# A minibinder against a VapC family toxin

The target was a type II toxin-antitoxin system VapC family toxin from Microbacteriaceae.

Target sequence: MAKRSGELTGIDTNVLLRALLQDDPVQSPVATKLLSSLTPSAPGFIAHATLIEMHWVMTRTFNTPKNQCLAVLRKLTELAMIEFEDAEGIIRAVALAEEGADFPDALIHTTMEQFMIERVVTFDKNAAKRLEWEVLRA

Starting binder: MTEEERELLEAFKAELRRRFYALRNAYDDSPEAEREADELFEVFELAITLKMENSPKYRAYVARVLA

Modelled complex:
Amino acid sequence: MAKRSGELTGIDTNVLLRALLQDDPVQSPVATKLLSSLTPSAPGFIAHATLIEMHWVMTRTFNTPKNQCLAVLRKLTELAMIEFEDAEGIIRAVALAEEGADFPDALIHTTMEQFMIERVVTFDKNAAKRLEWEVLRA
Amino acid sequence: MTEEERELLEAFKAELRRRFYALRNAYDDSPEAEREADELFEVFELAITLKMENSPKYRAYVARVLA
């Protein structure tokens, strides 16, 4: 159980990816230094939007297989020095994605649950099947 | 990956480990703080390993960095 007493540092997608992927000889060491300085009492913060962007970059730009990207996401949620908007919702979204849902859709779904939204509508048949959303008919 | 590329990955991980722990400014030598640092570094290791496995361009980049 972490008790935050220091500064909470927001981490955007660029910084996160430079550290994780070590793909820039100037920026990656800087990003690594920042992340390595985080503690449970002065943690980093990663928003849902950042996780969606990270997923998109990894799967579409770097062609990372879906399950490999999900493994990174799961490990991020387990870190003691990183806080999230809703870690439980992210973990559940990862589990739904492991079962076939698209991760961004799954995170939208768990966010809707957080706000007690009972009816979610879509044109996407796969999303509706995986997440029990309602397909809108033309 | 080839044997040479696997050796390259291990060299890159070793260099990253050195930099990570040299840059870490722990206020606490507790087993808990060390475990937390190890867990963070494991995410780095996983991510770069996955990219090495999936990206020939990244393998070439790492070779240039370590040369």

Every structure and binding outcome here is a prediction, with no experimental measurement behind it.

## The second helix and its nonpolar contacts

The first design applied L40A to the starting binder, which served as the template. L40, on the binder's second helix, had packed against target L35, L79 and M81. Basically, L40A pushed predicted binding sharply downward. No reliable bound arrangement emerged, probably because alanine was too short to fill this hydrophobic patch.

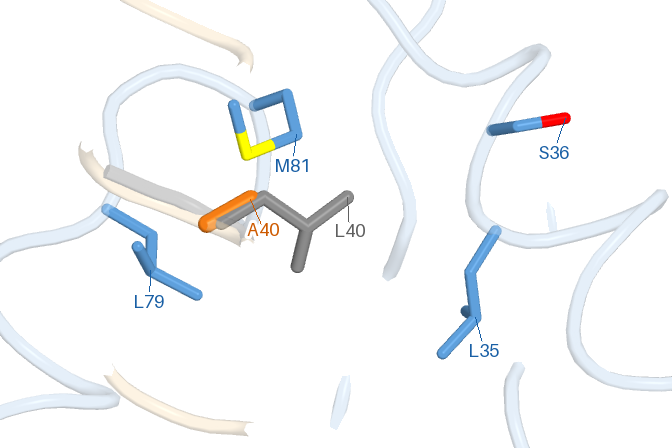
L40A beside target L35, S36, L79 and M81, with the old side chain gray, the new one orange and target residues blue. Each close-up shows one of several predicted models, with close polar atoms joined by dashes; the text counts only contacts that most of the models share.

The next design combined I48D+E53K on the same helix. I48 had rested on target L21 and Q22, while E53 only grazed target Q68. The effect on predicted binding was severely detrimental. The complex could not be modelled with confidence. Burying an aspartate against leucine may have been costly, although the two substitutions were not separated.

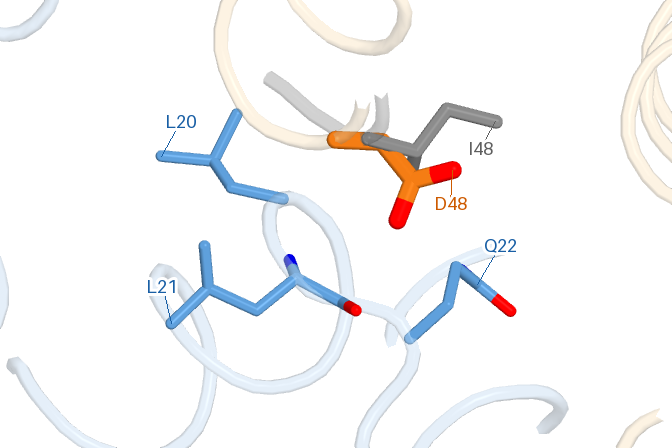
I48D near target L20, L21 and Q22.

In F12K+L46E, first-helix F12 had touched target Q22, and second-helix L46 had covered target A71, V72 and K75. For this pair, the computed verdict was strongly unfavorable. Again the binder found no dependable placement. Both substitutions put charge where a nonpolar side chain had packed, and any attraction between glutamate and target K75 apparently could not compensate.

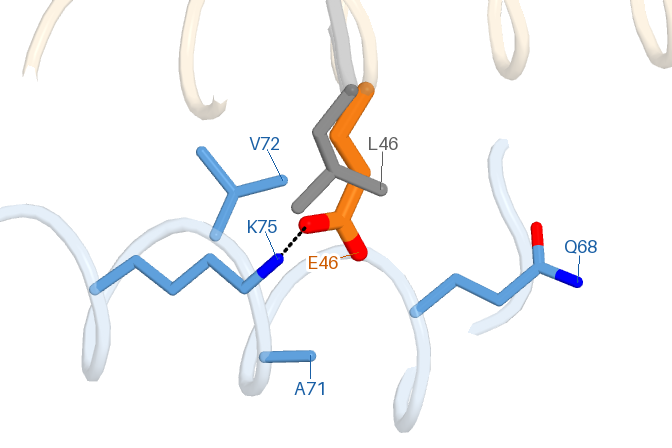
L46E near target Q68, A71, V72 and K75.

E39I+L40I altered E39, which brushed target E78 and L79, and L40, which lay on target L35, L79 and M81. With both applied, contact with the target was expected to weaken greatly. The bound geometry was uncertain. Isoleucine branches closer to the backbone than leucine and may have fitted poorly, but either position could have been responsible.

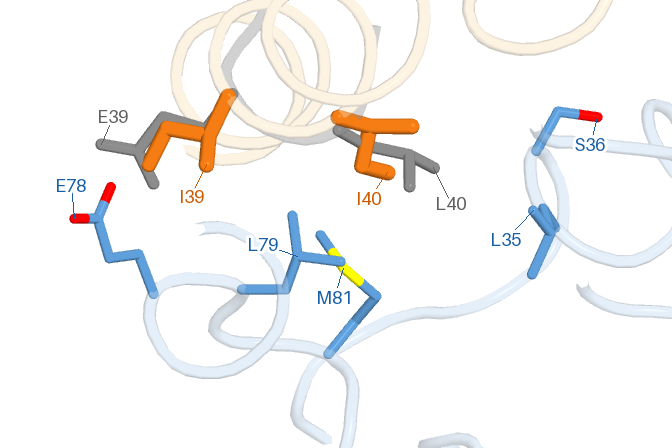
E39I+L40I near target L35, S36, E78, L79 and M81.

## Contacts from the first and second helices

L23D+F44I replaced first-helix L23, which had leaned on target K33, and second-helix F44, which had covered target A19, L20 and L35. Predicted binding went up, and this design became the template. D23 of the binder only skimmed target K33 and S36, while I44 packed on target Q22. Binder F20 gained target T32, and Y58 added a hydrogen bond to the target Q22 backbone. The binder may have settled into a better position, though neither substitution could be credited alone.

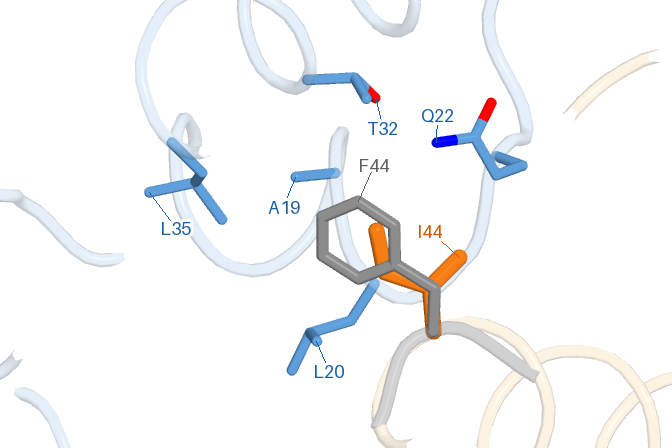
F44I near target A19, L20, Q22, T32 and L35.

L46T shortened the binder side chain lying across target A71, V72 and K75. In essence, it pushed modelled binding downward. Threonine scarcely reached V72 and K75 and lost A71, suggesting that this surface needed leucine's longer nonpolar reach.

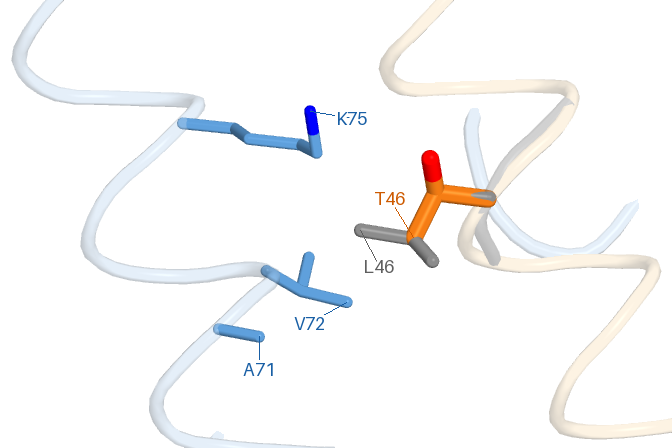
L46T near target A71, V72 and K75.

F20M changed a first-helix ring that had packed on target T32 and S36. Its effect on predicted binding was favorable, and it was carried into the template. M20 kept only T32, but binder R24 now hydrogen-bonded to the backbone of target S36 and L38, and binder Y27 met target S37. Some second-helix packing was lost, including L40 against target L79. Flexible methionine perhaps let the first helix approach more closely.

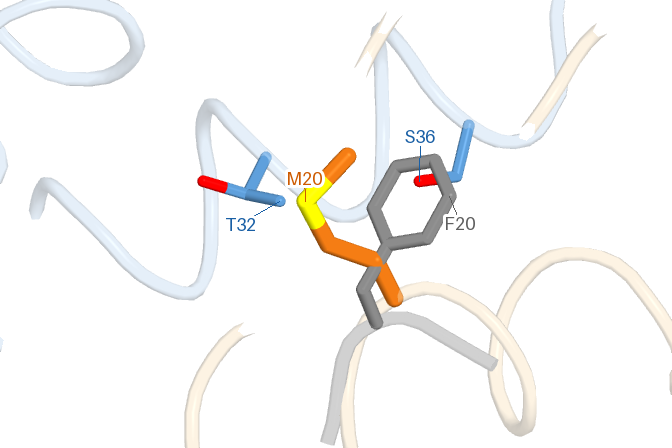
F20M near target T32 and S36.

## Side-chain size across the interface

L46F+I48V enlarged binder L46, on target A71, V72 and K75, and trimmed I48, on target L21 and Q22. Here the computed verdict was unfavorable. F46 kept the same partners, but V48 lost L21. Binder I44 also lost target L20, and R24 its bond to target L38. Thinner packing around L20 and L21 was a plausible cause, though the ring may have contributed.

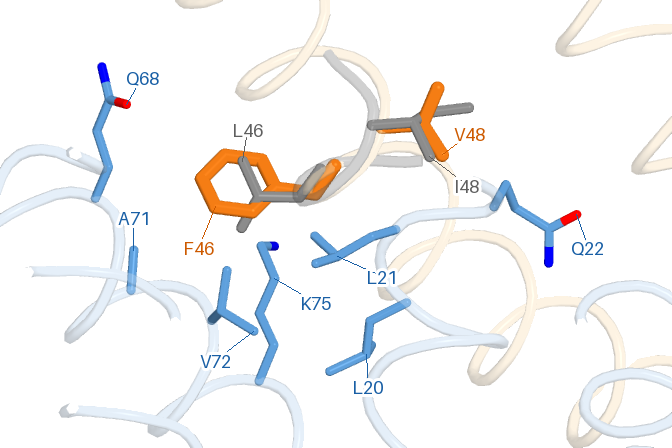
L46F+I48V near target L20, L21, Q22, Q68, A71, V72 and K75.

E36L+I44F involved two second-helix residues: E36 had touched target P40 and M81, and I44 by now lay on target A19 and L20. With these substitutions, binding was expected to persist about unchanged, so the template stayed. L36 added target T39 and F44 added target T32 and L35, while binder Y61 lost a hydrogen bond to the target D24 backbone. The gains and the loss may have cancelled.

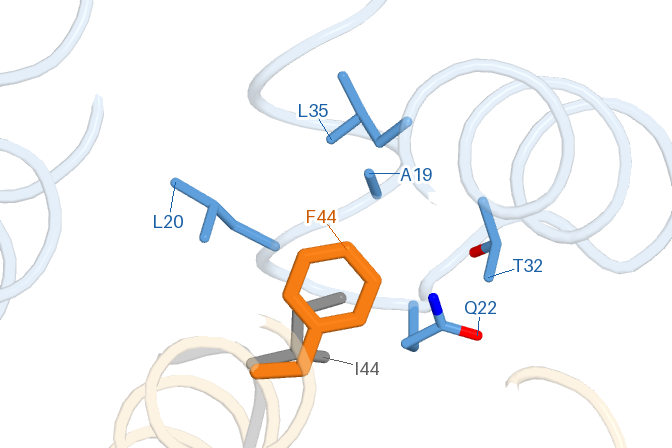
I44F near target A19, L20, Q22, T32 and L35.

L40A was then applied to the current template, where binder L40 packed only on target L35. Predicted binding went down steeply. Alanine made just glancing contact with target L79 and M81 and presumably left a cavity. A residue with few partners could still matter greatly.

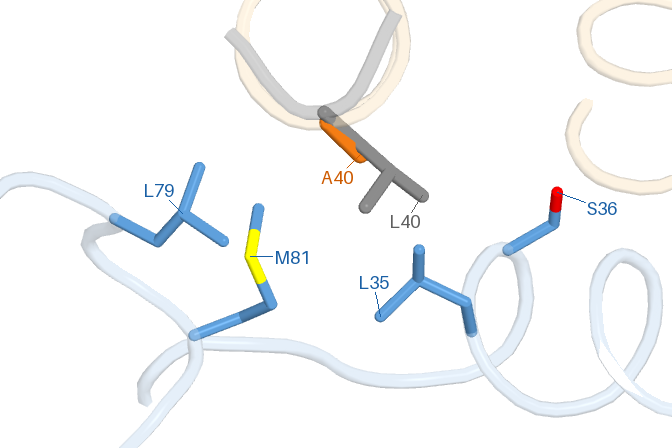
L40A in the later template, near target L35, S36, L79 and M81.

V43Y replaced a second-helix valine nestled against target K75, L76 and L79. Basically, it drove modelled binding far downward. Tyrosine kept those partners, added target L20 and V72, and hydrogen-bonded to the V72 backbone. Binder Y58 gained target L21, but L46 lost target A71. The richer contacts did not explain the drop; the ring may have crowded a site suited to valine.

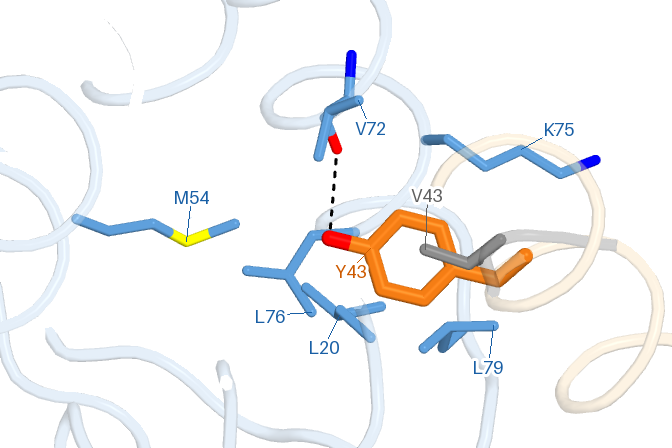
V43Y near target L20, M54, V72, K75, L76 and L79.

M20N+I44A reduced binder M20, on target T32, and I44, on target A19 and L20. The predicted effect on binding was detrimental. N20 hardly touched T32, and A44 kept only L20. Although binder V43 gained target L20, R24 and Y58 lost their backbone bonds to target L38 and Q22. Less nonpolar bulk at either site may have loosened the fit.

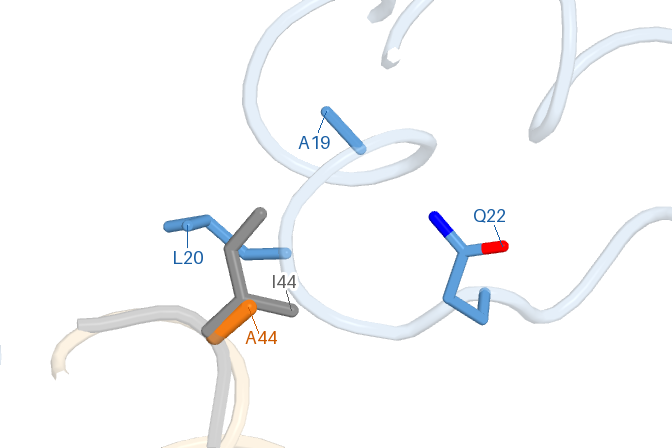
I44A near target A19, L20 and Q22.

## The target's loops and neighboring helices

Y61W changed a third-helix tyrosine that had packed on target D23 and P25 and hydrogen-bonded to the target D24 backbone. Looking at Y61W, the modelled verdict was unfavorable. Tryptophan lay against Q22, D23 and D24, giving up both P25 and the hydrogen bond. Tyrosine's smaller, hydroxyl-bearing ring seemed to match this loop better.

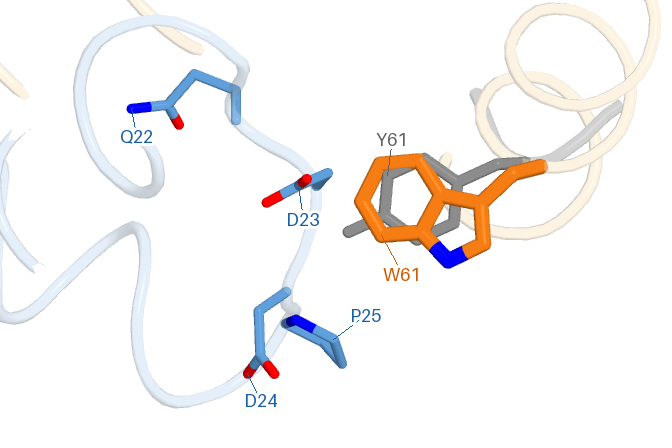
Y61W near target Q22, D23, D24 and P25.

L40W enlarged the binder leucine resting on target L35. When it was applied, the hold on the target was expected to weaken. Tryptophan reached L35, L76, L79, M81 and I82, and binder E39 gained target M81. However, binder M20 left target T32, and E42 lost its salt bridge to target K75. The bulky ring probably displaced the binder from its other contacts.

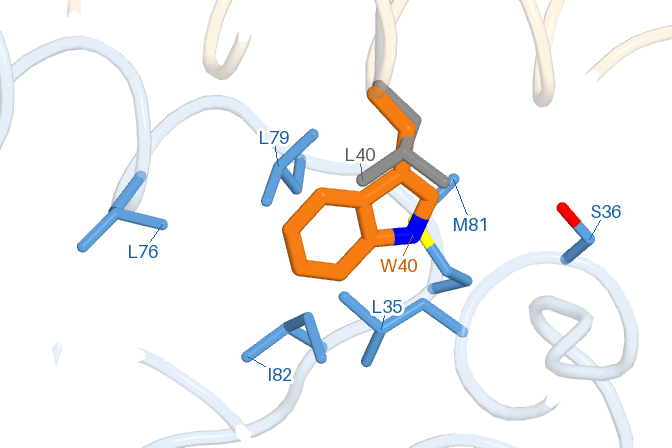
L40W near target L35, S36, L76, L79, M81 and I82.

E36K+E42D altered binder E36, against target P40 and M81, and E42, the salt-bridge partner of target K75. Computed binding went down. K36 kept only P40, and D42 barely reached K75. Binder V43 gained target L20, while R24 lost its bond to target L38. Aspartate retained the charge but seemed too short for the bridge, and the lost M81 contact may also have mattered.

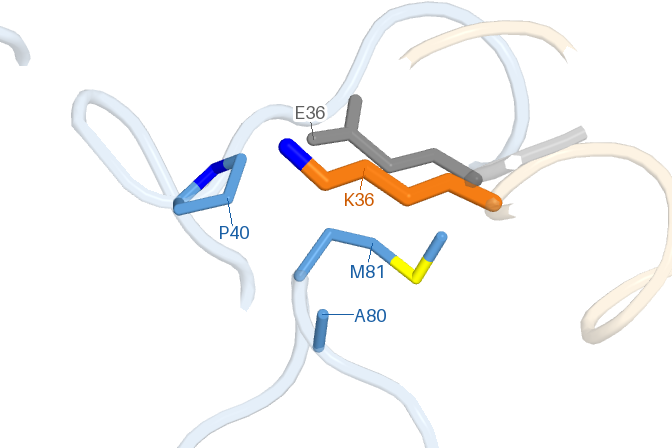
E36K near target P40, A80 and M81.

E36L+L50I changed opposite ends of the second helix's contact face, where E36 had met target P40 and M81 and L50 had met target Q68. In short, the pair pushed predicted binding upward and was kept. L36 added target T39, and I50 stayed on Q68. Binder L40 gained target S36, V43 gained target L20, and E53 hydrogen-bonded to target Q68, although R24 lost both backbone bonds. Leucine plausibly suited the nonpolar proline and methionine, but E36L had been neutral alongside I44F, so its share remained unclear.

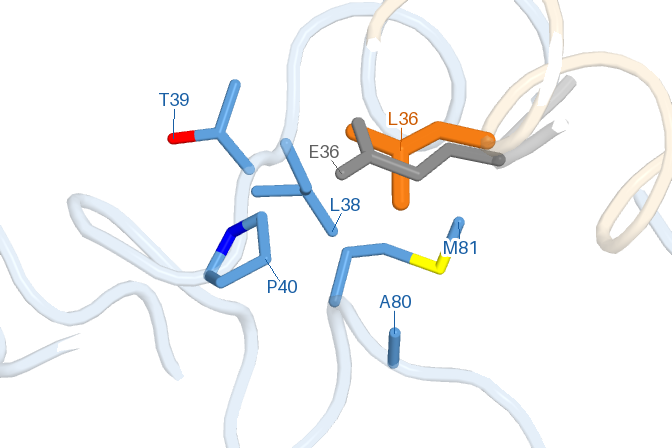
E36L near target L38, T39, P40, A80 and M81.

## The assembled interface

That last design was the best overall. It carried F20M+L23D+E36L+F44I+L50I and was predicted to bind far better than the starting binder, through a confidently modelled interface.

Final binder: MTEEERELLEAFKAELRRRMYADRNAYDDSPEAERLADELFEVIELAITIKMENSPKYRAYVARVLA

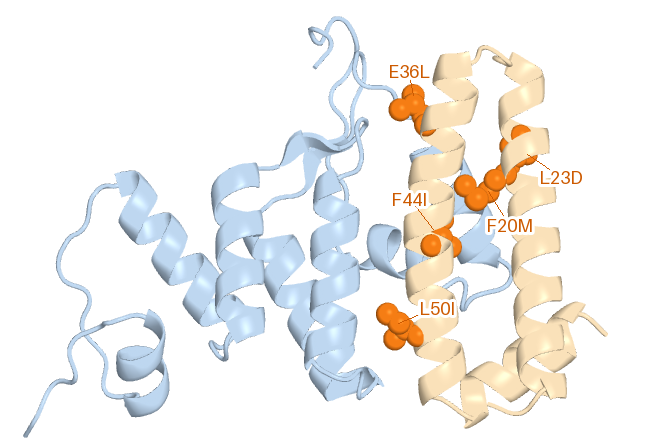
The final complex, with the target pale blue, the binder pale orange and side chains that differ from the start as orange spheres.

The predictions favored a second helix with closely fitted aliphatic side chains: L40 against target L35, compact V43 against target L20, K75 and L79, and L46 across target A71, V72 and K75. Isoleucines at binder positions 44 and 48 covered target A19 to Q22. Methionine was preferred at binder position 20, while D23, L36 and I50 had support only as members of pairs.

Around this core, the favored binder kept E42 long enough to pair with target K75, E53 and N54 bonded to target Q68, and Y58 and Y61 along the target's stretch from L21 to P25. The predictions argued against shrinking or charging the nonpolar core and against larger rings at binder positions 40, 43 and 61, even where those touched more of the target.